Researcher: What surface does this minibinder cover on its target, a bacterial NadR/Ttd14 AAA domain-containing protein?

The target sequence is: MENLNFYILTGGPGSGKSTVLNLLFSMGYPVVPEVGRKIIQEQVSIKGNALPWGDTCRYAELMLLQSVLDFGKFASLNIPRFFDRGIPDTLGYCRFARIPVRKKLESAVRNYRYNPVVFVFPPWETIYTRDSERKQSFQEARDTCRTIREVYEENGYRTVAVPFLPPEERAVWILNYLNLPSVCASRLY

The 87-residue starting binder is: GDDDDEELYRYMLRAIRKQTESFEDPELRERAAAFLFQIAKEFGFKNEDEFEGMLELIENGNVESFGRFLRFGDGPVDYDDYERYKR

Modeller: It covers a largely hydrophobic surface formed by target I40, V44, P52, W53, Y59, Y93 and F96, along with charged K17, R37 and E140. All structures and outcomes here are computed, not measured.

Researcher: Each candidate edits the baseline, the best binder so far. Is binding lower or higher after E to A at position 27?

Modeller: Neither; it is predicted to be essentially the same. Binder E27, in helix 2, hydrogen-bonds to target S137, while alanine only grazes target E133. That bond appears dispensable.

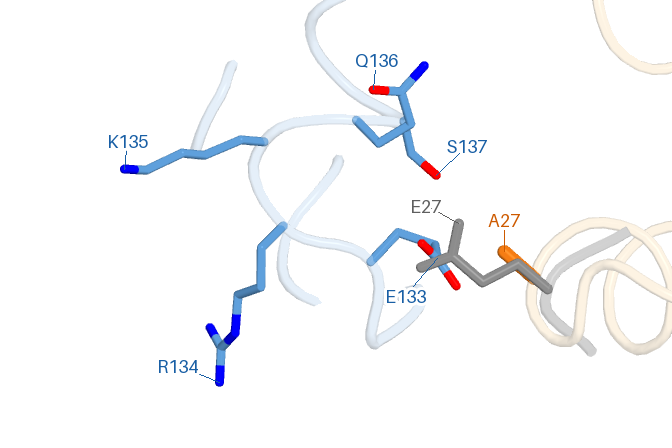
E to A at position 27, with the old side chain gray, the new one orange, and target residues including E133 and S137 blue. The close-ups each come from a single predicted structure, whose polar contacts are dashed; the text goes by what most predictions agree on, which may be fewer bonds.

Researcher: I'm considering ordering Y to P at position 79. Does it bind better or worse?

Modeller: About the same, by prediction. Neither residue at this helix 5 position keeps a contact with the target.

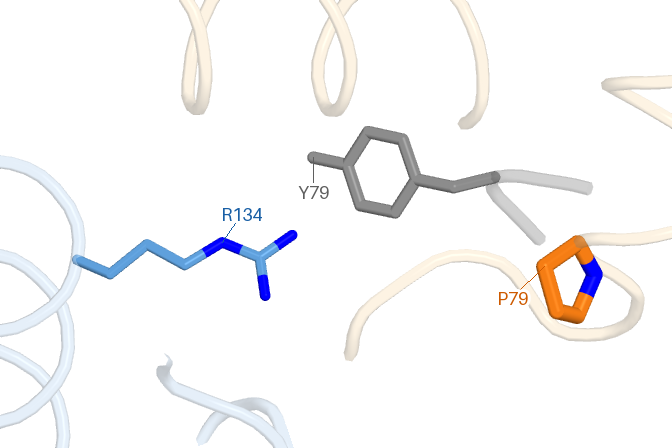
Y to P at position 79, with target R134.

Researcher: What would you expect F to D at position 69 to do to binding?

Modeller: Probably weaken it greatly. Binder F69, in helix 4, nestles against target I40, P52, Y59 and Y93. With aspartate, the binder cannot be placed reliably. A short, charged side chain likely suits this hydrophobic pocket poorly.

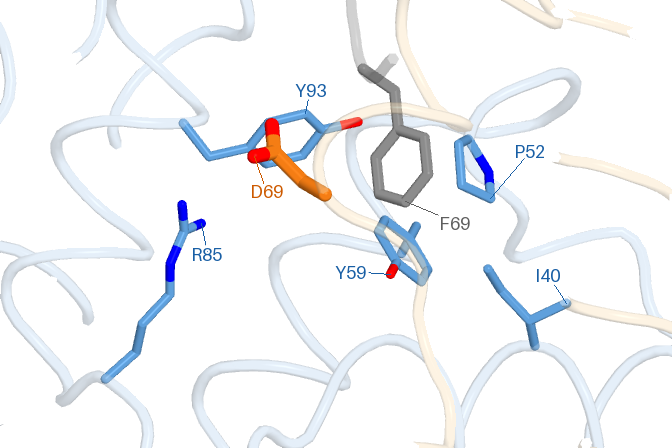
F to D at position 69, overlaid on the baseline's pose, with target I40, P52, Y59 and Y93.

Researcher: How does F to M at position 43 fare?

Modeller: Far better in the predictions, and it becomes the baseline. In helix 2, methionine keeps phenylalanine's contacts with target Q41 and S45 and adds V44, perhaps because a flexible chain fits this helical surface better than a rigid ring. Binder I39 also gains target I40 and Q41, and binder R68 hydrogen-bonds to the backbone of target A97, though binder F66 loses its backbone bond to target P52.

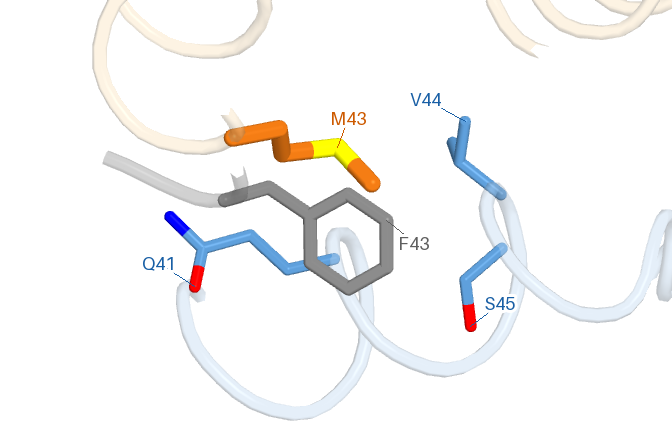
F to M at position 43, with target Q41, V44 and S45.

Researcher: What happens to binding with F to I at position 72?

Modeller: It is expected to stay put. In helix 4, isoleucine gives up the ring's packing against target R85 and G92 but retains Y93, F96, T144 and I148. The smaller hydrophobic side chain seems sufficient, but the baseline keeps F72.

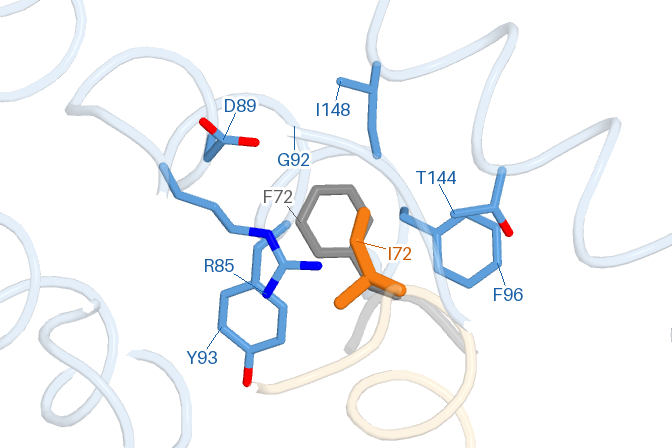
F to I at position 72, with target Y93, F96, T144 and I148.

Researcher: Predict the consequence of S to Q at position 65 for target engagement.

Modeller: Probably no change. This helix 4 serine skims target P52 and T56. The longer glutamine rests against T56 and hydrogen-bonds to the backbone of target A97, without a predicted benefit.

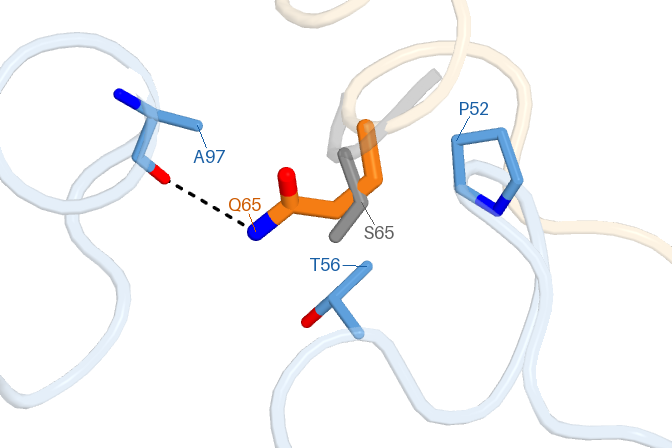
S to Q at position 65, with target P52, T56 and A97.

Researcher: Is binding lower or higher after S to K at position 22 together with G to N at position 75?

Modeller: Higher, as modelled, and both edits join the baseline. Position 22, in helix 1, has no lasting target contact either way, while the binder's new loop residue N75 just brushes target R37. Binder F66 regains its bond to target P52, and binder I39 loses target I40. These contacts don't clearly explain the gain, and neither edit can be credited alone.

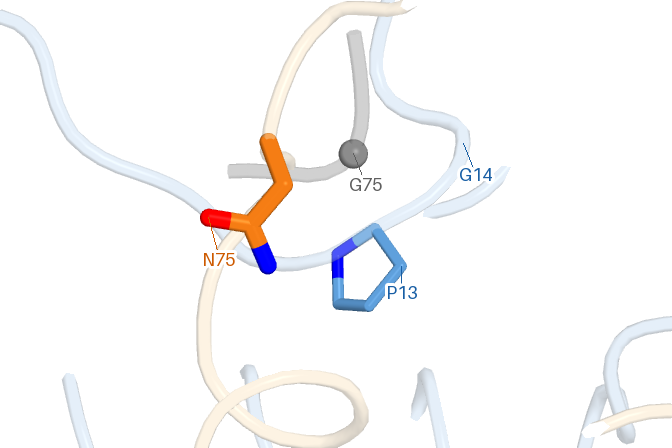
G to N at position 75, with target P13 and G14.

Researcher: If I order F to H at position 72, should it bind better or worse?

Modeller: Neither; the prediction is about the same. Histidine keeps target F96 and hydrogen-bonds to T144, but loses G92, Y93 and I148. Binder F69 also loses target Y59 and Y93. The new polar bond may offset some lost packing.

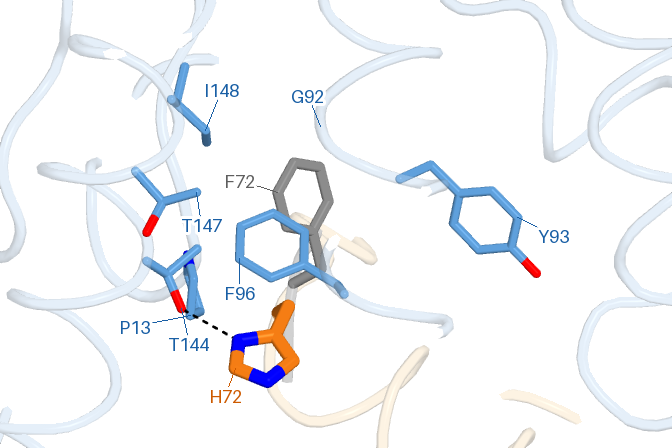
F to H at position 72, with target Y93, F96 and T144.

Researcher: What should F to I at position 69 do to binding strength?

Modeller: It is predicted to weaken it greatly. Isoleucine keeps target P52 and Y93 but misses I40 and Y59, and binder I39, F45 and F66 each lose a contact. Hydrophobicity alone seems insufficient; the ring's size and flat shape may help seat the binder.

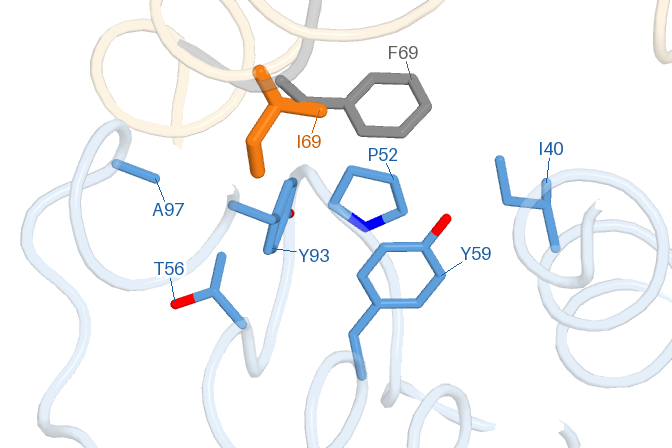
F to I at position 69, with target I40, P52, Y59 and Y93.

Researcher: How does F to E at position 69 fare against the baseline?

Modeller: Far worse, as computed. Glutamate lies against target A97 and makes none of the ring's pocket contacts. As with aspartate, burying a charge there is probably costly.

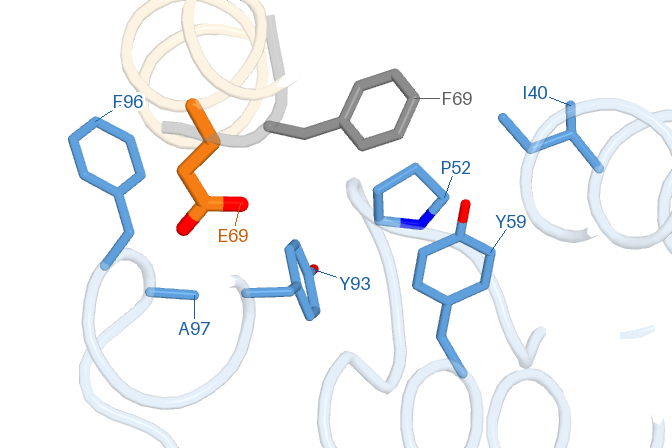
F to E at position 69, with target I40, P52, Y59, Y93 and A97.

Researcher: What happens to binding with I to L at position 58?

Modeller: It is predicted to hold steady. Both side chains reach from helix 3 to target W53, consistent with their similar size and hydrophobicity.

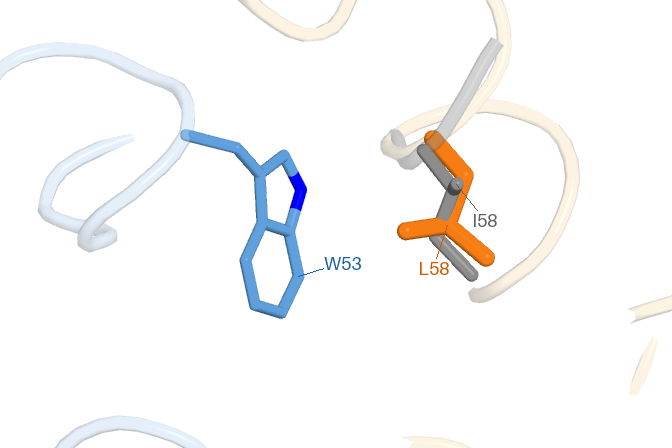
I to L at position 58, with target W53.

Researcher: Predict how G to M at position 61 affects engagement.

Modeller: Probably stronger engagement, and this candidate becomes the baseline. The binder's loop glycine hardly reaches target W53, whereas methionine packs against it. Covering more of that broad ring plausibly explains the gain. Meanwhile, binder I39 trades target Q41 for I40, and binder F45 loses target V44.

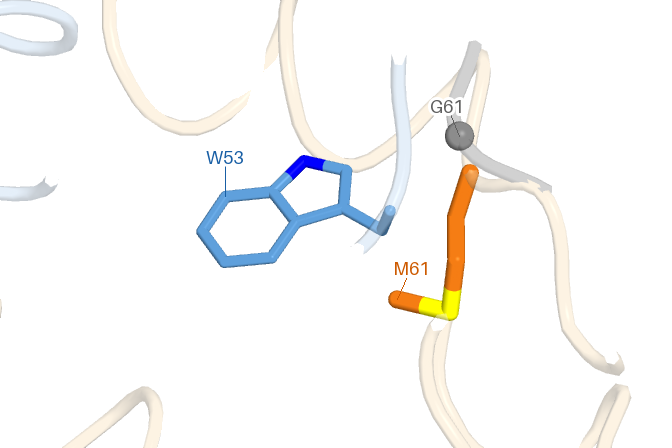
G to M at position 61, with target W53.

Researcher: Is binding lower or higher after P to W at position 26?

Modeller: Essentially the same in the predictions. Neither proline nor the bulkier tryptophan finds a stable target contact from this spot in helix 2.

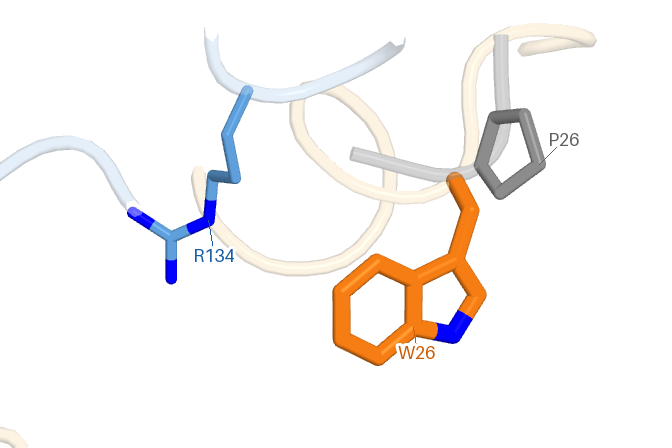
P to W at position 26, with target R134.

Researcher: I might order D to P at position 25 with D to E at position 74. Better or worse?

Modeller: Predicted binding is about the same. Both edits sit in loops. Proline adds contact with target E133. Glutamate keeps aspartate's salt bridge to target K17 and adds hydrogen bonds to the backbone of G16, K17 and S18. The cost of stripping water from polar groups may cancel those gains.

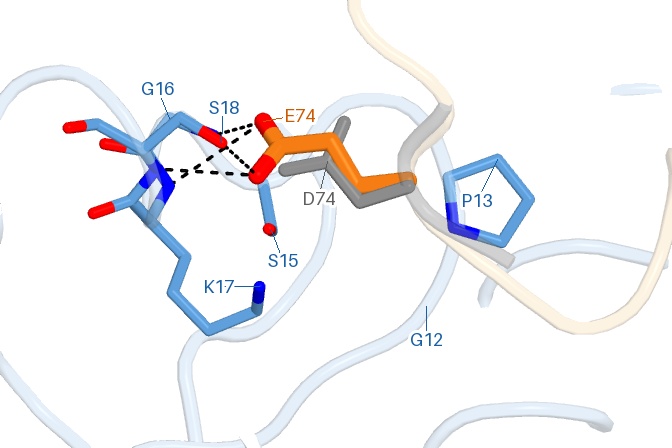
D to E at position 74, with target G16, K17 and S18.

Researcher: What would you expect R to Q at position 31 to do to binding?

Modeller: Probably nothing. This helix 2 arginine only grazes target P13 and Y128, so little seems lost when glutamine makes no lasting contact.

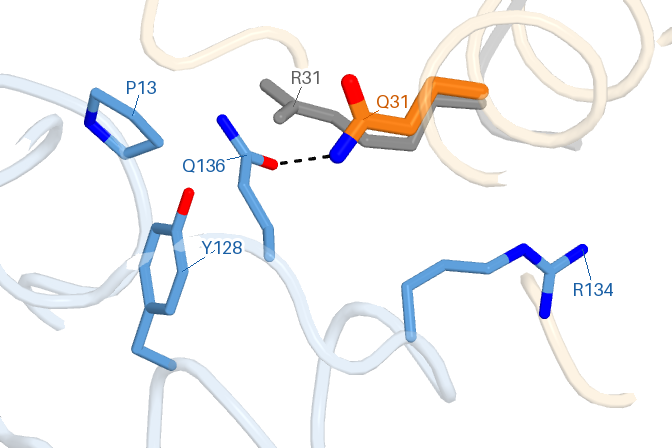
R to Q at position 31, with target P13 and Y128.

Researcher: How does E to K at position 52 with P to D at position 76 fare?

Modeller: About equally, as modelled. Position 52, in helix 3, stays clear of the target with either charge. Loop position 76 hydrogen-bonds to target R37 through its backbone, which either residue can supply.

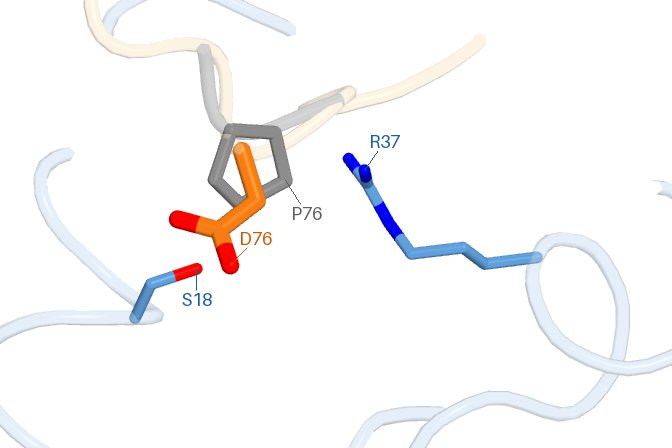
P to D at position 76, with target S18 and R37.

Researcher: What happens to binding with N to D at position 62?

Modeller: It is expected to stay put. This binder loop residue keeps its backbone-to-backbone hydrogen bond with target W53, apparently indifferent to the added charge.

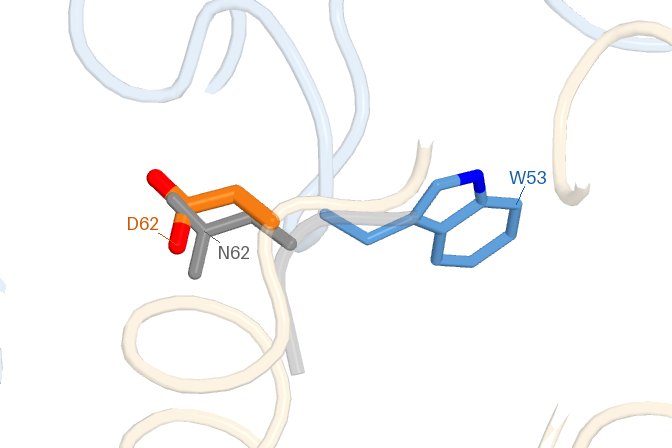
N to D at position 62, with target W53.

Researcher: Which candidate is best overall?

Modeller: The one carrying F to M at position 43, S to K at position 22, G to N at position 75 and G to M at position 61. It is predicted to bind far better than the start, with a confidently modelled interface.

Its sequence is: GDDDDEELYRYMLRAIRKQTEKFEDPELRERAAAFLFQIAKEMGFKNEDEFEGMLELIENMNVESFGRFLRFGDNPVDYDDYERYKR

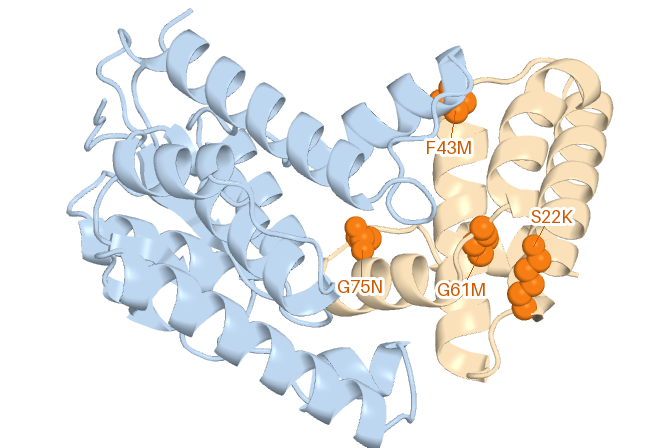
The final complex, with the target pale blue, the binder pale orange and side chains that differ from the start as orange spheres.

Researcher: What does this target want from a binder?

Modeller: The predictions favor well-fitted hydrophobic side chains: phenylalanine at binder position 69 against target P52, Y59 and Y93; flexible methionine at 43 against target Q41, V44 and S45; and methionine at 61, joining binder L36, I58 and F66 around target W53. They also favor binder K22 and N75 as a pair, for unclear reasons.

Binder position 72 tolerates isoleucine or histidine, 58 tolerates leucine, and the backbone contacts at 62 and 76 survive a change to aspartate. Binder E42, R71 and D74 form salt bridges with target R37, E140 and K17, respectively, though no candidate tests removing those charges.

Extra hydrogen bonds from binder positions 65 or 74 bring no predicted gain. Above all, the predictions argue against replacing the aromatic ring at binder position 69 with an acidic or smaller branched side chain.